# Mutations in a minibinder for a bacterial Bro-N domain-containing protein

The target was a bacterial Bro-N domain-containing protein.

Target sequence: MKNKKGIVPQNSFTEFLLYTTPNGKVKVEIFLRNETVWLTQDKIALLFGVQRPAITKHLKNIFESGELQENSVSSILEHTADDGKKYSTKFYNLDAIISVGYRVNSAQATHFRIWATQVLKEYI

Starting binder sequence: MSLEELYVVGIIAVIFFAFEKLQYIKNNYPDEEERKKLRRRFRRLAREAVRRIIRELKREIERRRQ

Modelled complex:
Amino acid sequence: MKNKKGIVPQNSFTEFLLYTTPNGKVKVEIFLRNETVWLTQDKIALLFGVQRPAITKHLKNIFESGELQENSVSSILEHTADDGKKYSTKFYNLDAIISVGYRVNSAQATHFRIWATQVLKEYI
Amino acid sequence: MSLEELYVVGIIAVIFFAFEKLQYIKNNYPDEEERKKLRRRFRRLAREAVRRIIRELKREIERRRQ
């Protein structure tokens, strides 16, 4: 990999609304690359409305059980943090996200699904 | 809502449909090997659905630039 100025991801990422409350919105940034979605552990936690350590524990169990191989469902990508500095961070693809979802029990996922269905019906 | 946001909502909807199906599998299939096969199947289906959504988003973005 060539590194002259810093590594910039080839694909853009897109903010999206997970859940709309009367006084605000929950947003999760996602990264679209290689025709799949990528999230950090923090963003997976935000997506399911659980604490980040729970995501770390579930991922550990997924990889130790052999359900998924970490090298096959993760990648280290450069991104710009809130402080404006660039960092290399591990992202997890759709397979990992769904496998974590199998292990979490989250009311936020239910609320988002209902909301997303309403939004899509309006545009379809 | 922007075009990109609409397609992202669709991607997340696929994830949560898969999540709902996986919760059903967890609660209704006692055989672990059968549950593993079903989890693999629904992950693959979700992957294919998300791939189609991303491809359509890219096509629509290119179409709107013309």
């Amino acid at each position: 990999m060539k590194n002259k100025k810093g590594i910039v991801p080839q694909n853009s990422f897109t903010e999206f609304l997970l859940y709309t409350t009367p006084n605000g919105k929950v947003k999760v940034e996602i990264f679209l690359r290689n025709e799949t979605v990528w999230l950090t552990q923090d963003k997976i936690a935000l997506l399911f409305g659980v604490q980040r350590p729970a995501i770390t524990k579930h991922l550990k169990n997924i990889f130790e059980s052999g359900e998924l191989q970490e090298n096959s469902v993760s990648s280290i990508l450069e991104h710009t943090a809130d402080d404006g500095k660039k960092y290399s961070t591990k992202f997890y693809n759709l397979d990992a996200i769904i496998s974590v979802g199998y292990r979490v029990n989250s009311a936020q996922a239910t609320h988002f699904r209902i909301w997303a269905t309403q939004v899509l019906k309006e545009y379809i | 809502m922007s075009l990109e946001e609409l397609y992202v909502v669709g991607i997340i909807a696929v994830i949560f449909f898969a999540f709902e199906k996986l919760q059903y599998i967890k609660n209704n299939y006692p055989d672990e090997e059968e549950r593993k096969k079903l989890r693999r199947r629904f992950r693959r289906l979700a992957r294919e659905a998300v791939r189609r959504i991303i491809r359509e988003l890219k096509r629509e973005i290119e179409r709107r630039r013309q």

All structures and binding outcomes here were computational predictions, and none was measured.

## Lys26Met and Ile54Leu

Think of Lys26Met with Ile54Leu as a large predicted downgrade from the starting design, the first incumbent. Lys26, on the binder's first helix, had hydrogen bonded to the backbone of target Tyr102. Methionine stayed against that tyrosine but had no amine to donate the bond. On the second helix, Leu54 kept target Glu35 and Thr36 and added Leu32. The lost hydrogen bond, along with others from binder Gln23 and Arg43, was a plausible cost.

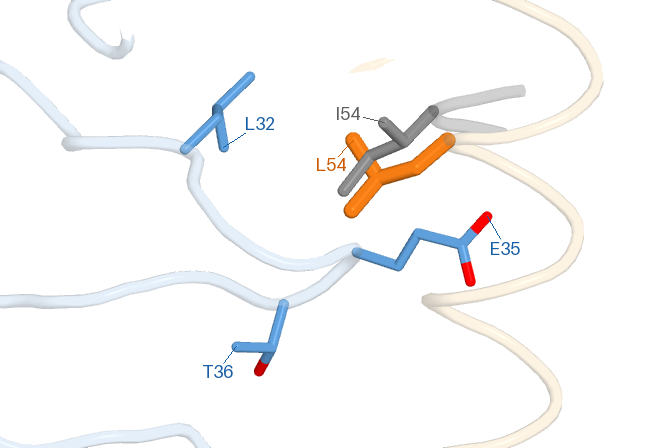
Ile54Leu is shown beside target Leu32, Glu35 and Thr36, with the old side chain gray, the new one orange and target residues blue. Only one of the repeated predictions is pictured each time, with dashes for its possible hydrogen bonds; the description keeps to bonds found in a majority of the models.

## Arg47Ala and Val50Trp

The Arg47Ala and Val50Trp mutations severely compromised predicted affinity. Alanine removed the second helix's salt bridge to target Asp95, while tryptophan kept valine's contact with target Leu94 and reached Val37. The binder also settled differently on the target. Either the missing charge or the bulky indole could have been responsible.

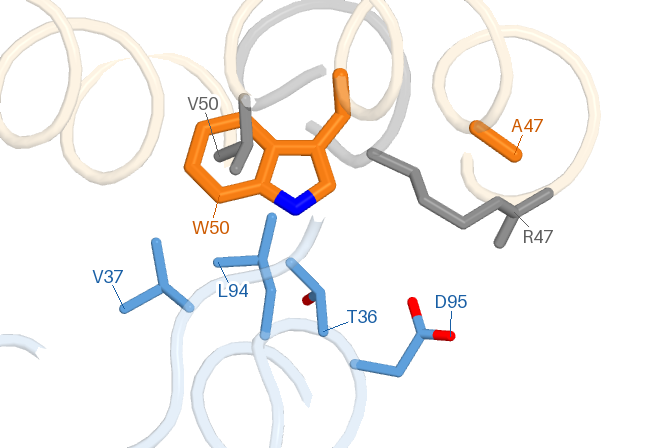
Val50Trp and Arg47Ala are shown with target Thr36, Val37, Leu94 and Asp95.

## Leu6Tyr and Arg39Ile

Relative to the incumbent, Leu6Tyr with Arg39Ile gave an equivalent predicted binder. Tyr6 lost leucine's contact with target Tyr123. Ile39 still touched target Tyr102 but gave up arginine's hydrogen bond to it and the salt bridge to Glu67. These interactions appeared dispensable, although new contacts from binder Ile15 and Gln23 may have compensated. The incumbent stayed.

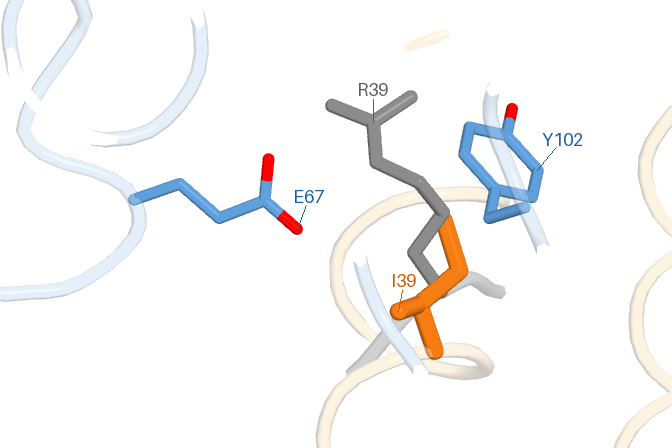
Arg39Ile is shown with target Glu67 and Tyr102.

## Glu20Asp and Arg51Glu

The variant with Glu20Asp and Arg51Glu was expected to bind more weakly than the incumbent. The shorter Asp20 preserved the salt bridge to target Arg113 but no longer lay against its side chain. Glu51 still touched target Glu35, now placing like charges together, and binder Lys58 replaced Arg55 as that glutamate's salt-bridge partner. Reduced packing and charge repulsion were both possible causes.

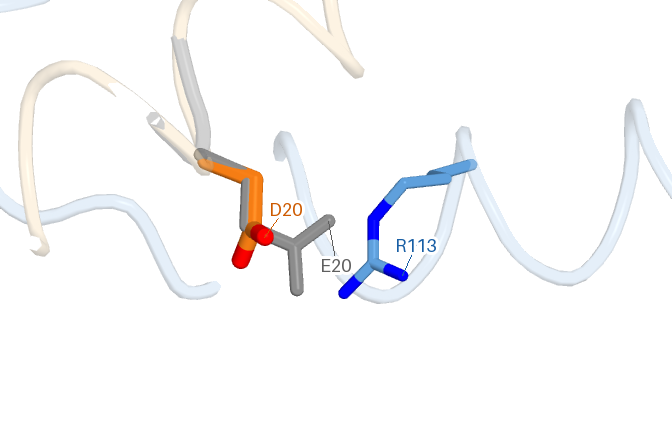
Glu20Asp is shown with target Arg113.

## Val9Leu and Leu22Met

Think of Val9Leu with Leu22Met as a predicted upgrade to binding. Val9 had sat against target Trp115, Ala116, Val119 and Leu120, whereas the longer leucine met Tyr123 instead. Flexible Met22 kept leucine's partners, target Ile98 and Tyr102. Binder Glu5 gained a contact with target Tyr19, while Gln23 and Arg43 lost hydrogen bonds. The contacts did not readily explain the gain. Both mutations were carried forward in the new incumbent.

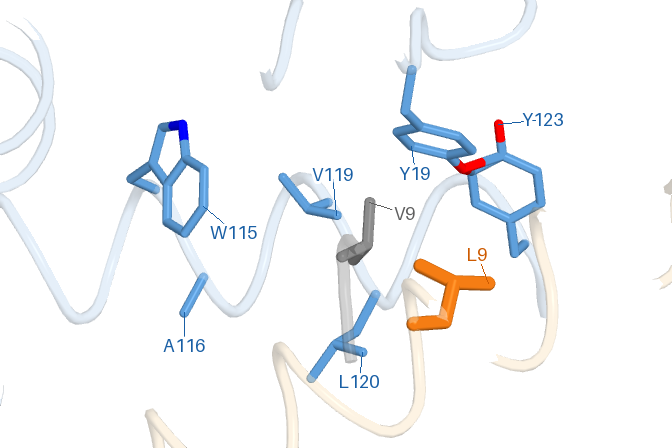
Val9Leu is shown with target Tyr19, Trp115, Ala116, Val119, Leu120 and Tyr123.

## Val8Met and Leu9Arg

The Val8Met and Leu9Arg mutations left predicted affinity about the same. Met8 exchanged target Tyr19 for Leu18 and Ile30. Arg9 kept the contact with target Tyr123 and added a salt bridge to Glu122. Arginine's long aliphatic stem could presumably stand in for leucine in this arrangement, but the extra charge pair brought no net benefit, and the incumbent was retained.

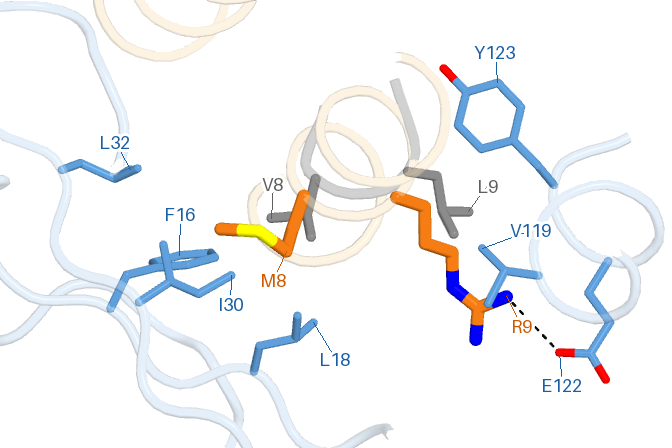
Leu9Arg and Val8Met are shown with target residues including Leu18, Ile30, Glu122 and Tyr123.

## Ala18Gln and Lys26Gly

Relative to the incumbent, Ala18Gln with Lys26Gly made a far poorer predicted binder. Gln18 kept alanine's contact with target Ile98, putting a larger, polar group against a hydrophobic side chain. Gly26 lost lysine's contact with target Tyr102 and its hydrogen bonds to the backbone of Tyr102 and Val104, and the binder moved on the target. Glycine may also have destabilized the helix. As with Lys26Met, suspicion fell on losing the lysine, without isolating it.

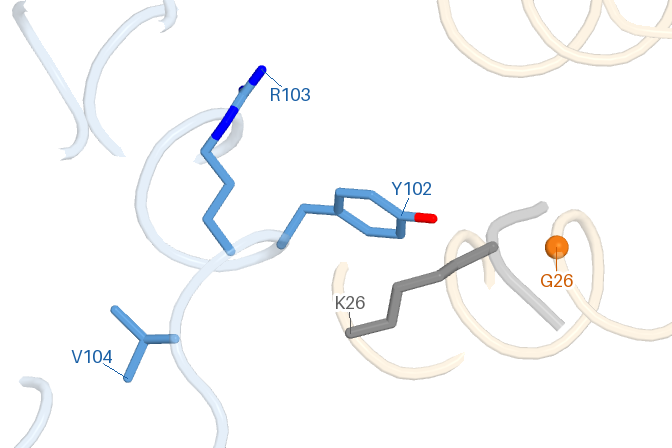
Lys26Gly is shown with target Tyr102, Arg103 and Val104.

## Glu4Arg and Phe19Ala

The variant with Glu4Arg and Phe19Ala was expected to bind more tightly than the incumbent. Glu4 had made no lasting contact, but arginine formed a salt bridge with target Glu15 and a hydrogen bond to the backbone of target Phe16, both on a strand. Binder Phe19 had touched target Phe48, Gly101, Val104, Ala109, Phe112 and Arg113, whereas alanine met only Gly101 and Tyr102.

The binder repositioned, bringing its Leu9 from target Tyr123 to Trp115 and its Ile12 against target Tyr19 and Ile30. Removing the ring may have let the helix seat better, or the arginine may have anchored its end. Both mutations passed into the new incumbent.

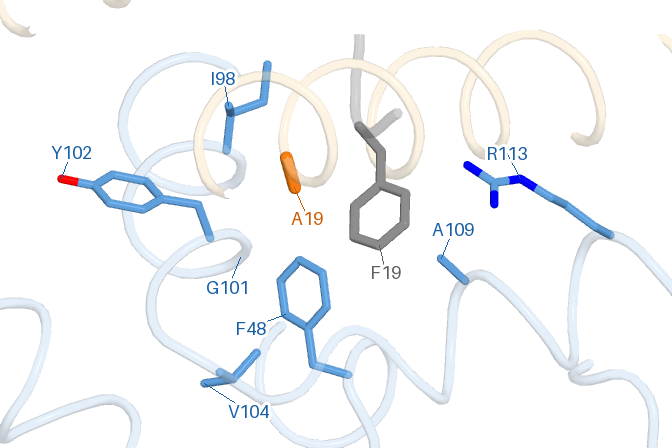
Phe19Ala is shown with target residues including Phe48, Gly101, Tyr102, Val104, Ala109 and Arg113.

## Met1Trp and Phe16Trp

Think of Met1Trp with Phe16Trp as a large predicted downgrade. At the binder's N-terminus, Trp1 kept target Val119 and gained Trp115 but lost Tyr123, including a backbone hydrogen bond. Binder Phe16 had nestled among target Leu47, Phe48, Gln108, Ala109 and Phe112. Tryptophan lost Leu47 and Gln108 despite its size, suggesting that the wider ring fitted this largely hydrophobic site poorly.

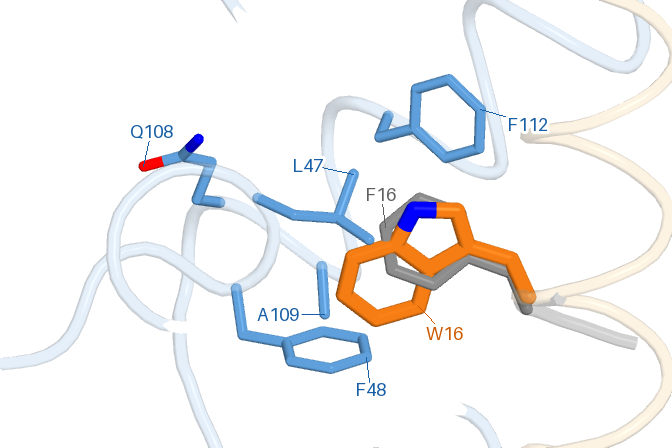
Phe16Trp is shown with target Leu47, Phe48, Gln108, Ala109 and Phe112.

## Ile11Leu and Val50Ala

The Ile11Leu and Val50Ala mutations spared predicted affinity. Leu11 kept target Leu32 and added Val37, while the small Ala50 only grazed Leu94. The salt bridge to target Glu15 passed from binder Arg4 to Arg65. Either valine contributed little at position 50 or the gains offset its loss. The incumbent was unchanged.

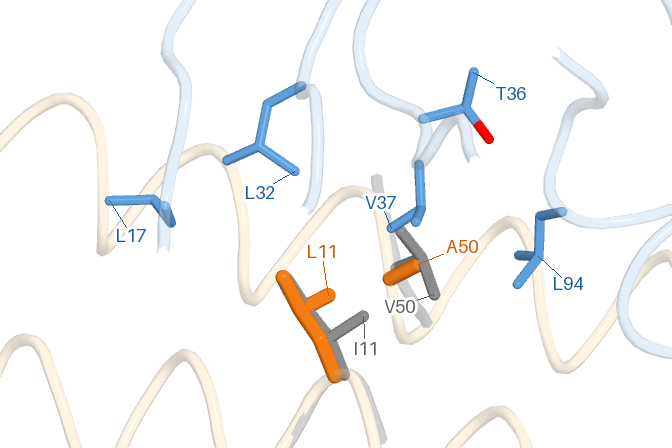
Ile11Leu and Val50Ala are shown with target Leu17, Leu32, Thr36, Val37 and Leu94.

## Met1Gln and Arg4Trp

Relative to the incumbent, Met1Gln with Arg4Trp made a poorer predicted binder. Polar Gln1 lost methionine's hold on target Val119 and Tyr123. Trp4 touched target Thr14 but gave up the Glu15 salt bridge and the hydrogen bond to the target's Phe16 backbone. Binder Val8 and Ile12 also left target Tyr19, so the beginning of the first helix seemed less well anchored.

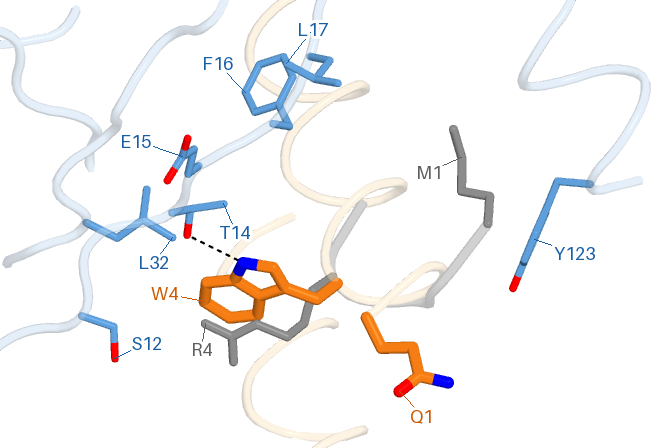
Arg4Trp and Met1Gln are shown with target residues including Thr14, Glu15, Phe16 and Tyr123.

## Arg39Ile and Val50Met

The variant with Arg39Ile and Val50Met was expected to bind about as tightly as the incumbent, which it did not replace. Ile39 lost both target Glu67 and Tyr102, while Met50 kept Leu94 and extended to Val37. Binder Arg43 gained a salt bridge to target Asp95, perhaps in compensation. Again, Arg39 appeared replaceable.

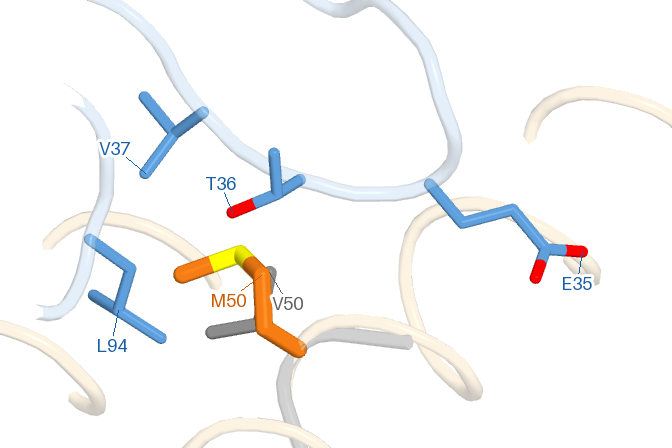
Val50Met is shown with target Glu35, Thr36, Val37 and Leu94.

## Arg51Lys and Leu57Trp

Think of Arg51Lys with Leu57Trp as a predicted downgrade. Lys51 preserved both the positive charge and the contact with target Glu35. Farther along the second helix, Trp57 kept target Phe13 but traded Leu17 for Glu15 and Leu32, and binder Ile54 lost Phe13. The indole may have disturbed packing that suited leucine, though the lysine could not be excluded as a cause.

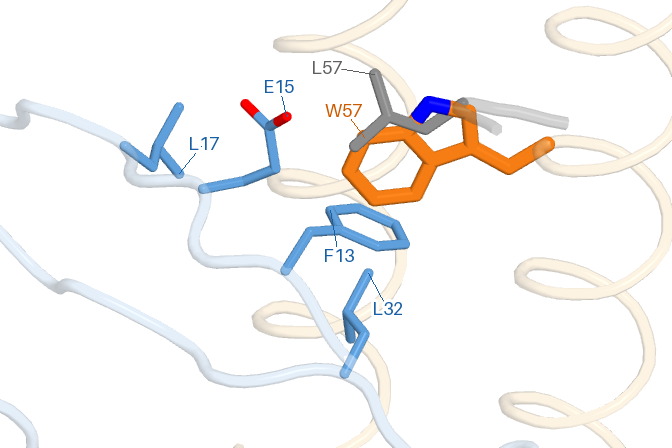
Leu57Trp is shown with target Phe13, Glu15, Leu17 and Leu32.

## Ala19Leu and Ile61Leu

The Ala19Leu and Ile61Leu mutations compromised predicted affinity. Leu19 kept target Gly101 and reached Phe48 and Ile98 but lost Tyr102. Binder Ile15 and Ala18 lost their contacts with Phe48 and Ile98, respectively, as though the leucine had displaced them. That fitted the earlier gain when Phe19 became alanine. However, Leu61 also lost isoleucine's contact with target Phe13, which offered another explanation.

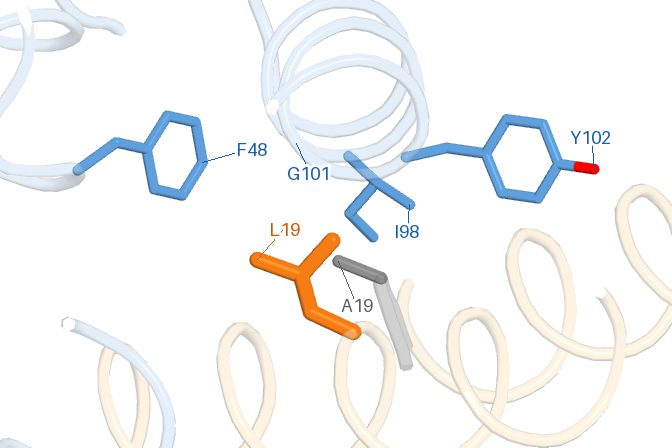
Ala19Leu is shown with target Phe48, Ile98, Gly101 and Tyr102.

## Phe16Gln and Ala46Met

Relative to the incumbent, Phe16Gln with Ala46Met made a much poorer predicted binder. Gln16 kept target Phe48, Ala109 and Phe112 and reached Arg113, but lost Leu47 and Gln108. Ala46, on the second helix, had only brushed target Leu94 and Ile98, whereas methionine rested against Ile98. Replacing an aromatic ring with a polar amide among hydrophobic residues was the likelier cost, though crowding by methionine remained possible.

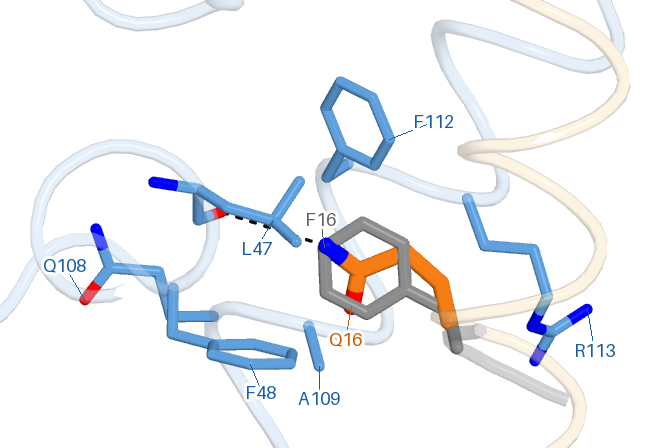
Phe16Gln is shown with target Leu47, Phe48, Gln108, Ala109, Phe112 and Arg113.

## Phe16Leu and Arg47Gln

The variant with Phe16Leu and Arg47Gln was expected to bind more weakly than the incumbent. Leu16 retained target Leu47, Phe48 and Phe112 and gained Arg113, but lost Gln108 and Ala109. Gln47 stayed against target Leu94 and replaced the Asp95 salt bridge with a hydrogen bond. The decline was smaller than with tryptophan or glutamine at position 16, consistent with leucine partly filling the site, although the accompanying mutations differed.

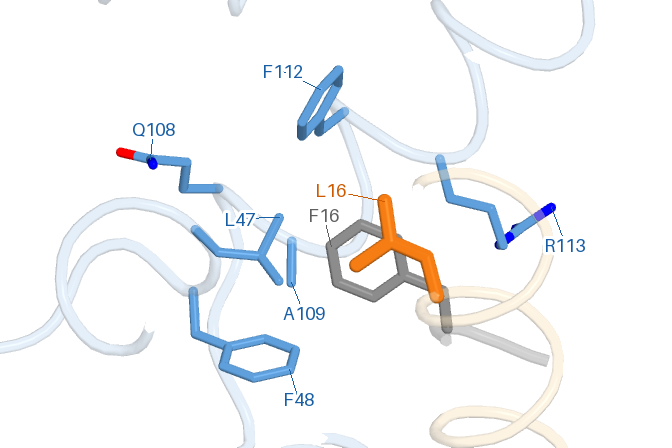
Phe16Leu is shown with target Leu47, Phe48, Gln108, Ala109, Phe112 and Arg113.

## Arg39Glu and Val50Ile

Think of Arg39Glu with Val50Ile as neutral for predicted binding. Glu39 lost arginine's contacts with target Glu67 and Tyr102, while Ile50 added Thr36 and Val37 to Leu94. Binder Arg43 gained polar interactions with target Asp95 and Ser99. Even charge reversal was thus tolerated at position 39 in this pairing. The incumbent stayed.

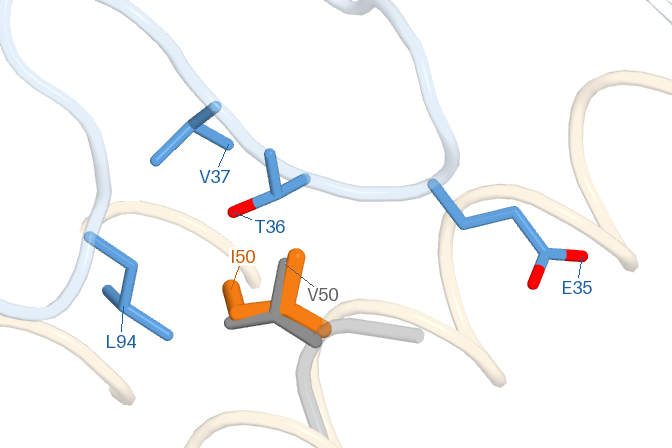
Val50Ile is shown with target Glu35, Thr36, Val37 and Leu94.

## Ser2Ala and Ile15Ala

The Ser2Ala and Ile15Ala mutations reduced predicted affinity. Ser2, in the binder's N-terminal loop, had only skimmed target Tyr123, and alanine made no lasting contact. Ile15 had filled a hydrophobic patch of target Leu47, Phe48, Leu94 and Ile97, while alanine only grazed Leu94, Ile97 and Ile98. Leaving this patch underfilled was the more plausible cause.

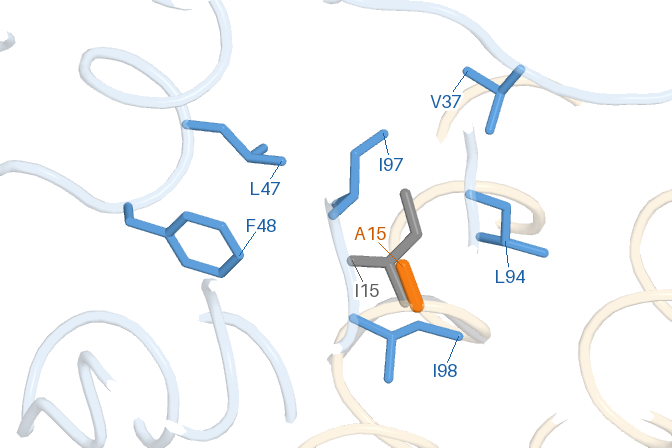
Ile15Ala is shown with target Val37, Leu47, Phe48, Leu94, Ile97 and Ile98.

## The final design

The best design carried Glu4Arg, Val9Leu, Phe19Ala and Leu22Met. It was predicted to bind far better than the starting design, with a confidently modelled interface.

Final binder sequence: MSLRELYVLGIIAVIFFAAEKMQYIKNNYPDEEERKKLRRRFRRLAREAVRRIIRELKREIERRRQ

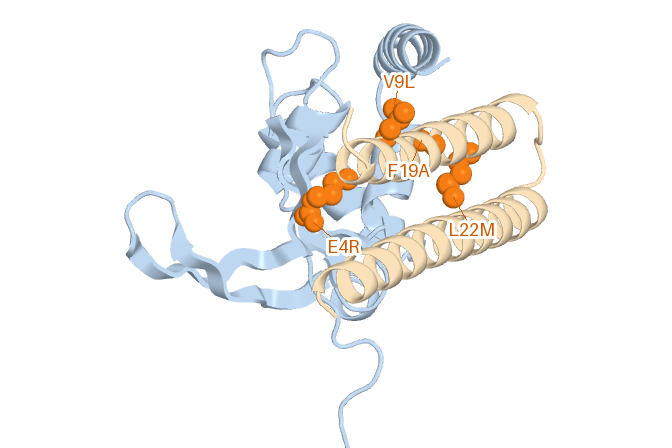
The final complex is shown with the target pale blue, the binder pale orange and the side chains that differ from the start as orange spheres.

## What the predictions favored for this target

Because mutations came in pairs, preferences at single positions remained inferences. The predictions favored a hydrophobic face on the binder's first helix, centered on Ile15 and Phe16 against target Leu47, Phe48 and their neighbors. Variants that shrank Ile15 or replaced Phe16 all fared worse. Binder Leu9 and Ile12 extended this face around target Phe112, and Met22 covered target Ile98 and Tyr102. Small side chains appeared best at binder positions 18 and 19.

At the ends of that face, the predictions favored binder Met1 against target Val119 and Tyr123, Arg4 facing target Glu15, and Lys26 beside target Tyr102, although the lysine's backbone hydrogen bonds were absent from the final model. Binder Glu20 paired with target Arg113. On the second helix, they favored keeping Arg47 opposite target Asp95, Arg51 beside target Glu35, and aliphatic Ile54, Leu57 and Ile61 around target Phe13.

Binder position 39 tolerated isoleucine or glutamate, and position 50 tolerated alanine, methionine or isoleucine, without predicted gain. Every variant that introduced tryptophan was disfavored. Overall, the predictions favored closely fitting hydrophobic side chains bordered by complementary charges, and argued against adding bulk merely to reach more of the target.